Substitutions in a minibinder against Rru_A3059

The target was the UPF0301 protein Rru_A3059 from Rhodospirillum rubrum.

Target sequence: MPTLLQKHEGYLTGHCLVAMPGMGDPRFEGTVIYLCAHTAEGAMGIVINRELEEISFPDIVGQLGIQPTPFCDDVRVQFGGPVETGRGFVLHTSDYQNEGTLSVDDSMALTATLDVLRAIASGDGPMRVIMALGYAGWGAGQLDGELKGNVWLTVPADRQLVFETAVKDKYTTAMGRLGIDPRLLSENAGHA

Starting binder sequence: LINFDDKEDSPIMGLLILNKALFELRKALEKLDEEKAKEIFKEYRRIGRKYLKDEKDLKKFLKLMDEWEKEAKEFFEEKRKQ

The predicted pose of the binder on its target:
Amino acid sequence: MPTLLQKHEGYLTGHCLVAMPGMGDPRFEGTVIYLCAHTAEGAMGIVINRELEEISFPDIVGQLGIQPTPFCDDVRVQFGGPVETGRGFVLHTSDYQNEGTLSVDDSMALTATLDVLRAIASGDGPMRVIMALGYAGWGAGQLDGELKGNVWLTVPADRQLVFETAVKDKYTTAMGRLGIDPRLLSENAGHA
Amino acid sequence: LINFDDKEDSPIMGLLILNKALFELRKALEKLDEEKAKEIFKEYRRIGRKYLKDEKDLKKFLKLMDEWEKEAKEFFEEKRKQ
């Protein structure tokens, strides 16, 4: 399997998936998912438009033995996906790097070590962050099959969509980048 | 309640580690930097052994590292002949 030297068109690491209306899985209806990894071995993503309002970031850091500070007050906690819902990840801008940081591309990274939480609490964290609980996972070839089945639309991810667009607006903003009005999809598609 | 940096294995860790290794290795090959590629293989084998607790996942990961290292060696040998 000589994958190191072959270019693999169609892999979407660093893109967002946008669920088509009527995709058939209620766990993902209306979601926007940031893809942290997409390879022949599978895919992993973070839902970025479902807030867990009942869970506060200050409470999370306190539970983990980190003293909450005002720097923690603006960090929103997302439902990242249905897999391992008790496991935390920080999706963030790449200005923060630590030994455990998994760069996705030049602009975004994922960190799941306590060091990033300590950095946020001290004011030395990444410029932008999303705290996520759980993730979306796909086995080998699974996402590729779903893409062929037209259950996901795809857009390149950027800082504006991921970090600077309000949770309630991310779906329509992503659809708008494709020239699609979601209200027209649910009425006109009719078959999804 | 919330697990952060948990030592329990996660099915996703192998995928994330592979994705990052692939990205770094391709950059090193693109720059024709053989010493950097060797460092990356050594580092990601270390990372794999540290974080992949399932023996089947680790064995699969290390087999991929071996295959990629063979491809990289062939790539650099071919470039030295040019």
């Amino acid at each position: 399997m000589p994958t190191l030297l072959q270019k693999h068109e169609g892999y979407l690491t660093g893109h967002c998936l946008v669920a088509m209306p009527g995709m058939g899985d209620p766990r993902f209806e209306g979601t926007v998912i940031y893809l942290c990894a997409h390879t022949a071995e599978g895919a992993m993503g973070i839902v970025i438009n479902r807030e867990l309002e009942e869970i506060s970031f200050p409470d999370i850091v306190g539970q983990l033995g980190i003293q909450p500070t005002p720097f923690c007050d603006d960090v929103r906690v997302q439902f990242g996906g249905p897999v391992e819902t008790g496991r935390g990840f920080v999706l963030h801008t790449s200005d923060y790097q630590n030994e455990g940081t998994l760069s996705v591309d030049d602009s975004m990274a994922l960190t799941a070590t306590l060091d990033v939480l300590r950095a946020i609490a001290s004011g030395d964290g990444p410029m932008r962050v999303i705290m996520a609980l759980g993730y979306a996972g796909w086995g080998a070839g699974q996402l590729d099959g779903e893409l062929k089945g037209n259950v996901w639309l795809t857009v390149p991810a950027d800082r504006q969509l991921v970090f600077e667009t309000a949770v309630k607006d991310k779906y329509t903003t992503a659809m708008g980048r494709l020239g699609i009005d979601p209200r027209l999809l649910s009425e006109n598609a009719g078959h999804a | 309640l919330i697990n952060f940096d948990d030592k329990e294995d996660s099915p996703i860790m192998g995928l994330l580690i592979l994705n990052k290794a692939l990205f770094e290795l391709r950059k090193a090959l693109e720059k024709l930097d053989e010493e950097k590629a060797k460092e990356i293989f050594k580092e990601y084998r270390r990372i794999g052994r540290k974080y992949l607790k399932d023996e089947k996942d680790l064995k699969k990961f290390l087999k991929l590292m071996d295959e990629w290292e063979k491809e990289a060696k062939e790539f650099f040998e071919e470039k030295r002949k040019q």

Every structure here was computed, and every binding outcome was inferred from those predictions rather than measured.

1. Proline in place of Leu15, in the binder's first helix, was expected to hurt. Neither this design nor the starting binder had a reliable placement on the target, so no contacts could explain the difference. The starting binder remained the parent.

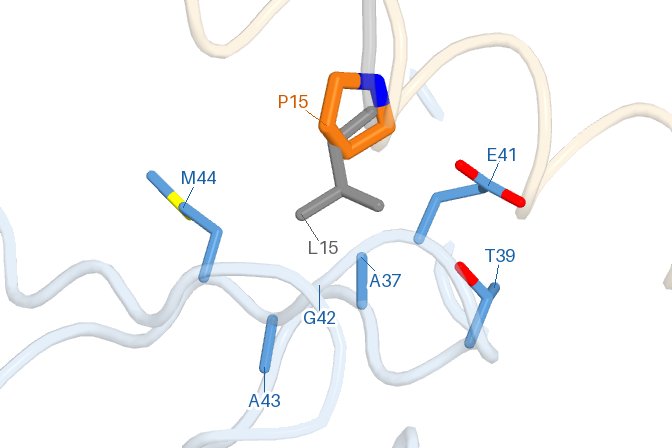
Proline in place of Leu15, with the old side chain gray, the new one orange, and target Ala37, Thr39 and Glu41 to Met44 blue. These views use one predicted model apiece and draw its polar contacts as dashes; the text counts only contacts that most of the models share.

2. With phenylalanine in place of Trp68, in the third helix, the binder was slightly more likely to bind, by the model. It now took up a defined position, with Phe68 against Leu4, Leu5 and His8 of the target's N-terminal helix. A single ring may have fitted there more easily than the bulkier indole. This design became the parent.

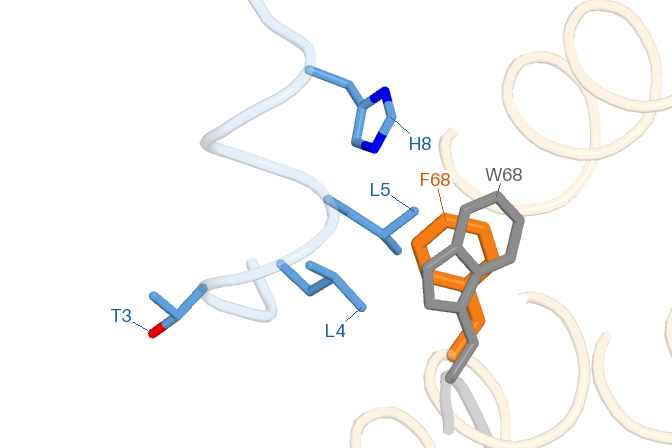
Phenylalanine in place of Trp68, beside target Thr3, Leu4, Leu5 and His8.

3. Valine in place of Ile2, aspartate in place of Asn3, proline in place of Leu15 and isoleucine in place of Leu22 gave weaker predicted binding. In the parent's opening loop, Ile2 lay against target Ile60 and Leu133, and Asn3 paired backbone to backbone with target Gly86 and Gly88. Binder Leu15 covered the target's Ala37 to Met44 stretch, and Leu22 met target His8. The new design could not be placed reliably, and no single cause was isolated.

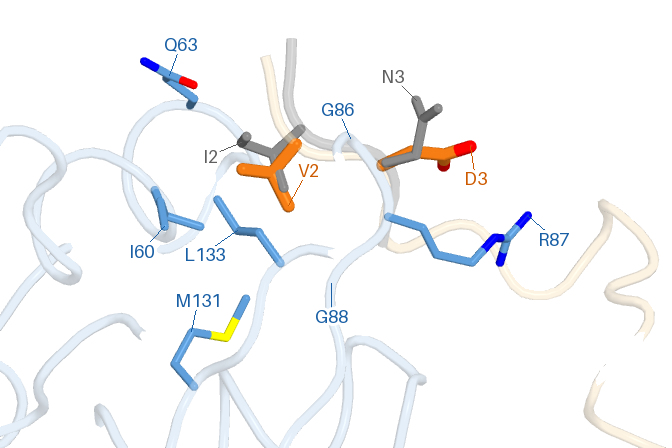
Valine in place of Ile2 and aspartate in place of Asn3, near target Ile60, Gly86, Gly88 and Leu133.

4. Valine in place of Ile2, aspartate in place of Asn3 and proline in place of Leu15, this time with glutamate in place of Lys56, were expected to hurt. Binder Lys56, in the third helix, had no lasting target contact. Docking again became uncertain, which suggested that this parent tolerated the shared trio poorly.

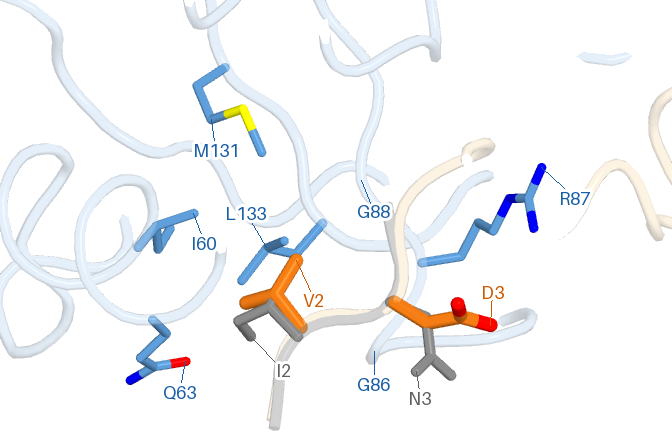
Valine in place of Ile2 and aspartate in place of Asn3, with target Ile60, Gly86, Gly88 and Leu133.

5. A design with aspartate in place of Asn3, lysine in place of Glu8, and alanine in place of both Ile12 and Leu15 was less likely to bind, by the model. The parent's Ile12, in the first helix, rested on target Met44, Phe89 and Tyr135, and its Leu15 also reached Met44. Trimming both may have removed too much nonpolar surface, but no dependable complex emerged to check that against.

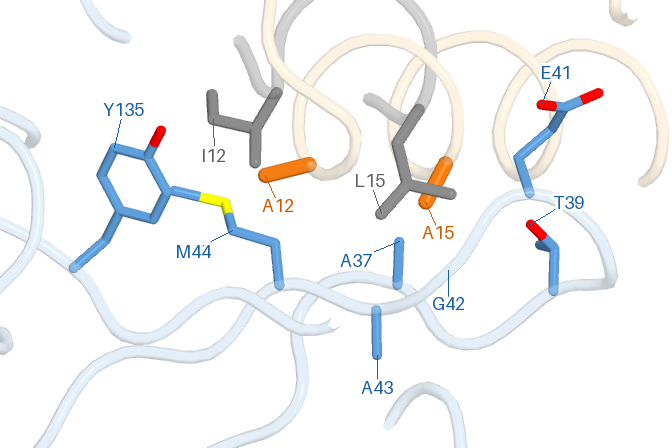
Alanine in place of Leu15 and Ile12, near target Ala37, Glu41, Met44 and Tyr135.

6. Glutamine in place of Ser10, methionine in place of Lys20, tryptophan in place of Phe68 and tyrosine in place of Phe75 were predicted to weaken binding. Binder Ser10 had hydrogen bonded to target Glu84, and Phe75 had rested on target Met1 and Pro2. Binder Lys20 had hydrogen bonded to the backbone of target Thr101, a role methionine's side chain cannot fill. The defined placement disappeared, although restoring Trp68 alone might have done that.

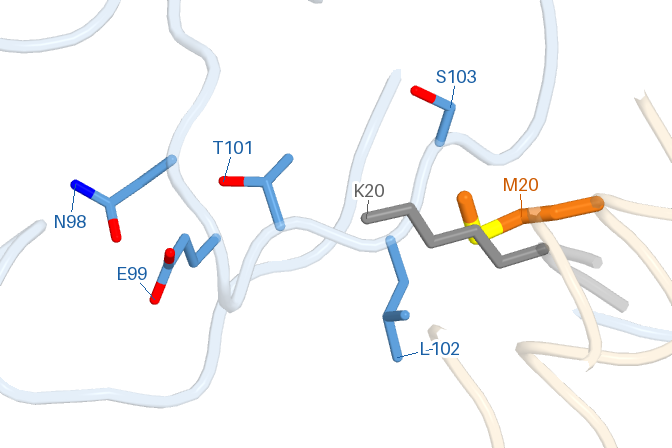
Methionine in place of Lys20, beside target Glu99, Thr101 and Leu102.

7. With lysine in place of Glu8, alanine in place of Ile12, phenylalanine in place of Gly14 and isoleucine in place of Leu22, the binder was predicted to bind far more tightly. Ala12 still touched target Met44, Phe89 and Tyr135, and Phe14 leaned on target Glu41, where glycine had made no steady contact. Lys8 only grazed target Arg87, as glutamate had, while Ile22 left target His8. Binder Leu16 gained target Cys36 and Asn19 bonded to the backbone of target His38, though Phe4 and Leu15 lost some packing. Replacing glycine may have steadied the first helix while alanine let it settle differently. All four substitutions were carried forward, with their separate shares unknown.

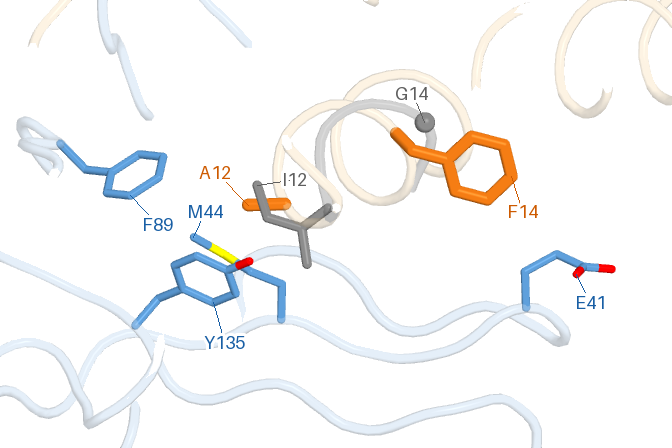
Alanine in place of Ile12 and phenylalanine in place of Gly14, with target Glu41, Met44, Phe89 and Tyr135.

8. Tyrosine in place of Phe68 left predicted binding about the same. Either ring sat against target Leu4, so the added hydroxyl seemed to be tolerated without contributing much. Some hydrogen bonds shifted elsewhere, and the parent kept Phe68.

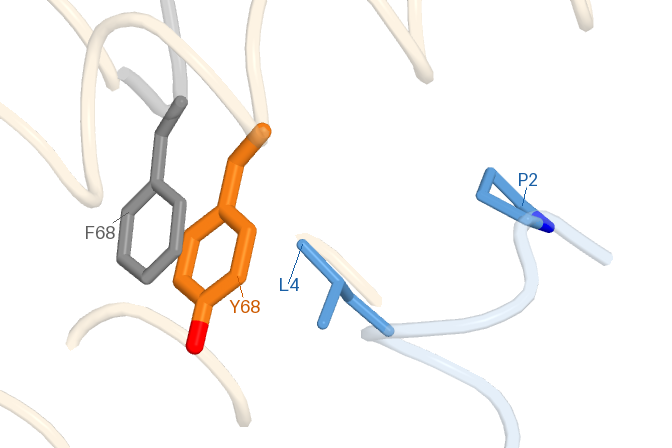
Tyrosine in place of Phe68, beside target Pro2 and Leu4.

9. Aspartate in place of Asn3, glutamate in place of Lys8, methionine in place of Leu15 and glutamate in place of Lys60 were together expected to hurt. Asp3 and Glu8 both formed salt bridges with target Arg87. Around target Glu41, however, the salt bridge from third-helix Lys60 gave way to a nearby like charge, and packing from binder positions 15 and 64 was lost. Those losses plausibly outweighed the gains.

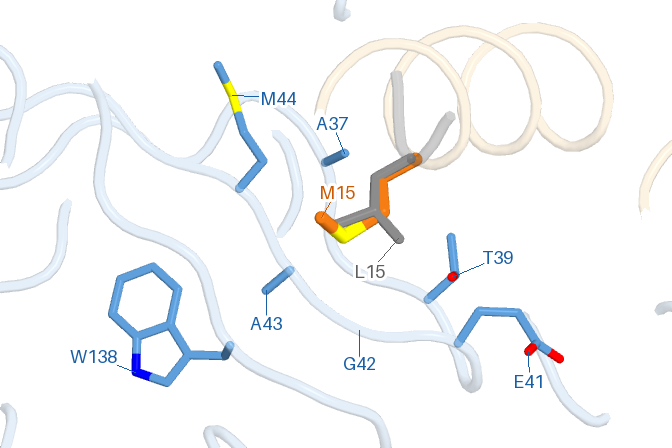
Methionine in place of Leu15, near target Glu41, Gly42, Ala43 and Met44.

10. Glutamate in place of Lys8, isoleucine in place of Ala12, glycine in place of Phe14 and tryptophan in place of Phe68 made the design far less likely to bind, by the model. Position 14 lost target Glu41, Ile12 missed target Phe89, and binder Leu16 came away from target Cys36 and Met44. Only Ile22 still differed from the starting sequence, so it evidently could not sustain the earlier gains alone.

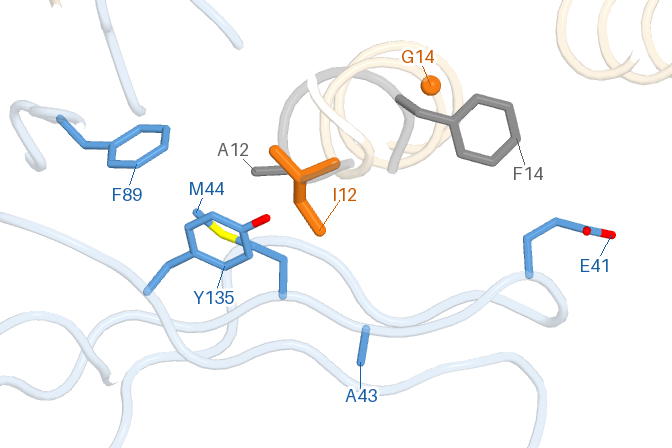
Isoleucine in place of Ala12 and glycine in place of Phe14, with target Glu41, Met44, Phe89 and Tyr135.

11. Valine in place of Glu71, in the third helix, was expected to make little difference. Glutamate had touched target Thr3 and hydrogen bonded to the backbone of target Leu4. Valine instead packed against target Pro2 and Leu4, while binder Arg26 and Leu29 reached target Met1. This looked like an even trade of polar for nonpolar contact, and Glu71 stayed.

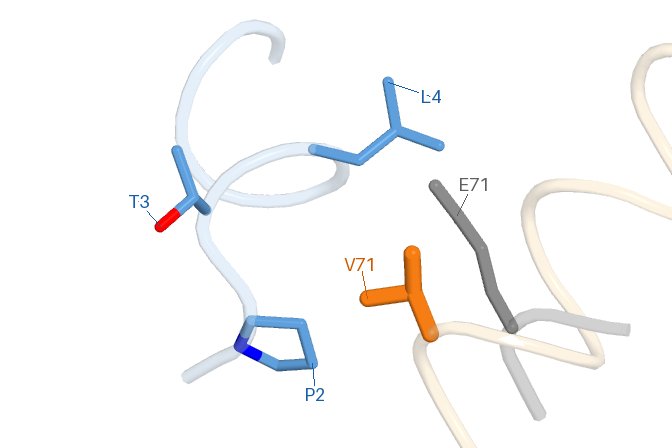
Valine in place of Glu71, beside target Pro2, Thr3 and Leu4.

12. A design carrying serine in place of Ile2, methionine in place of Ala12, glutamate in place of Leu15 and leucine in place of Ile47 was predicted to bind far more weakly. It had no trustworthy placement, so any explanation rested on the parent. Serine removed nonpolar bulk facing target Ile60 and Leu133, methionine may have crowded target Met44 and Tyr135, and glutamate may have repelled target Glu41. Binder Ile47, in the second helix, had made no regular target contact.

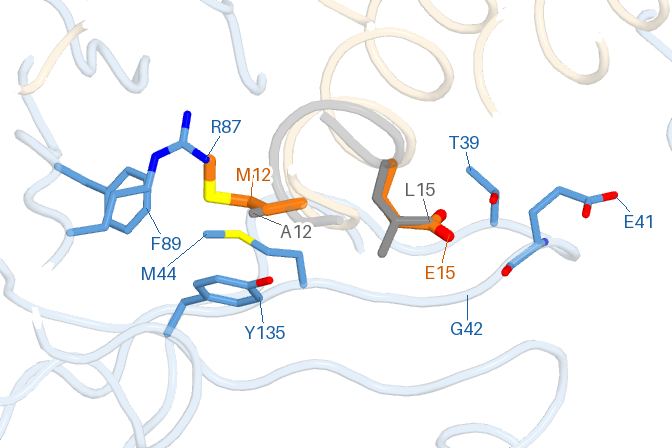
Glutamate in place of Leu15 and methionine in place of Ala12, near target Glu41, Met44, Phe89 and Tyr135.

13. Valine in place of Ile2, aspartate in place of Asn3, proline in place of Leu15 and glutamine in place of Ile17 were expected to help. Val2 kept target Ile60 and Leu133, and Asp3 kept the backbone pairing with target Gly86 and Gly88. Pro15 sat on target Gly42 and Ala43 without reaching Glu41, and Gln17 only brushed target Leu102, where isoleucine had packed. Binder Phe4 regained target Val116, and binder Asp5 and Ser10 gained hydrogen bonds to target Arg87 and Tyr135, respectively, although binder Lys50 lost its salt bridge to target Glu99. The first three substitutions had fared poorly in designs 3 and 4, so their effect probably depended on Gln17 or on the remodelled first helix. This design became the parent.

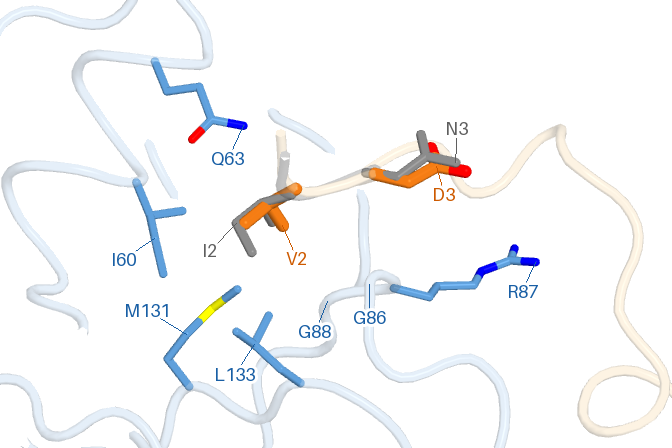
Valine in place of Ile2 and aspartate in place of Asn3, beside target Ile60, Gly86, Gly88 and Leu133.

14. With arginine in place of Val2, leucine in place of Lys20, threonine in place of Ile22 and leucine in place of Arg26, predicted binding was far weaker. Arginine brought a charge to a position that had faced nonpolar target Ile60 and Leu133, and leucine could not reproduce lysine's hydrogen bond to target Thr101. Binder Ile22 and Arg26 had rested on target His8 and Leu5, respectively. The new placement was too uncertain to separate these effects, and the parent was retained.

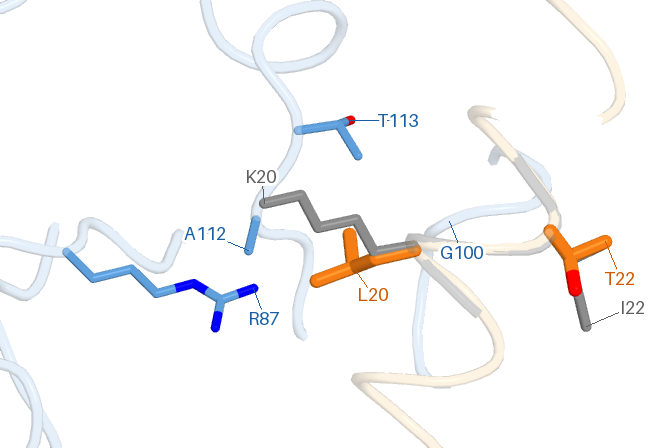
Leucine in place of Lys20 and threonine in place of Ile22, with the parent overlaid on the new pose near target Arg87, Gly100, Ala112 and Thr113.

The best design overall was design 13, which differed from the start by Val2, Asp3, Lys8, Ala12, Phe14, Pro15, Gln17, Ile22 and Phe68.

Final binder sequence: LVDFDDKKDSPAMFPLQLNKAIFELRKALEKLDEEKAKEIFKEYRRIGRKYLKDEKDLKKFLKLMDEFEKEAKEFFEEKRKQ

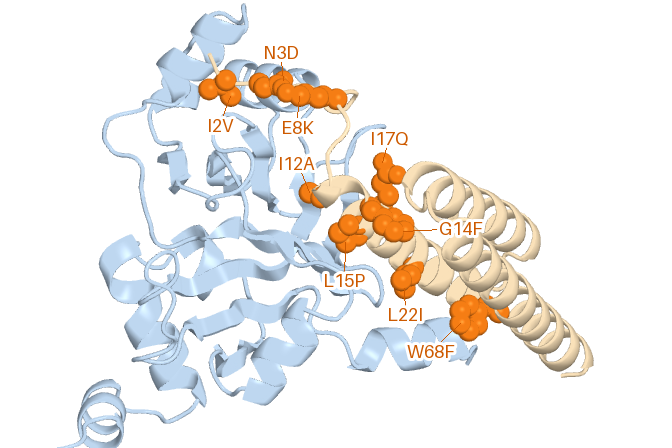
The final complex, with the target pale blue, the binder pale orange and the side chains that differ from the start as orange spheres.

The predictions favored an opening loop with a branched nonpolar side chain at binder position 2, facing target Ile60 and Leu133, and backbone pairing at position 3, which either asparagine or aspartate supplied. Binder Phe4, never varied, occupied a broad hydrophobic site that included target Leu64, Phe89, Val90, Leu114 and Met131.

Along the first helix, they favored small Ala12 against target Met44 and Tyr135 in combination with aromatic Phe14 beside target Glu41. Binder Leu16 supplied nonpolar packing, Asn19 and Lys20 supplied hydrogen bonds, and Lys27 paired with target Asp106. Position 15 accommodated leucine or, in the final combination only, proline. Against target Leu4, phenylalanine and tyrosine served about equally at binder position 68, with phenylalanine slightly ahead of tryptophan.

The predictions disfavored designs with a polar or charged residue at position 2, acids near target Glu41, a nonpolar replacement for Lys20, or a return to bulk at position 12 and glycine at 14. Each of those warnings came from grouped substitutions, so none was established for a single residue alone.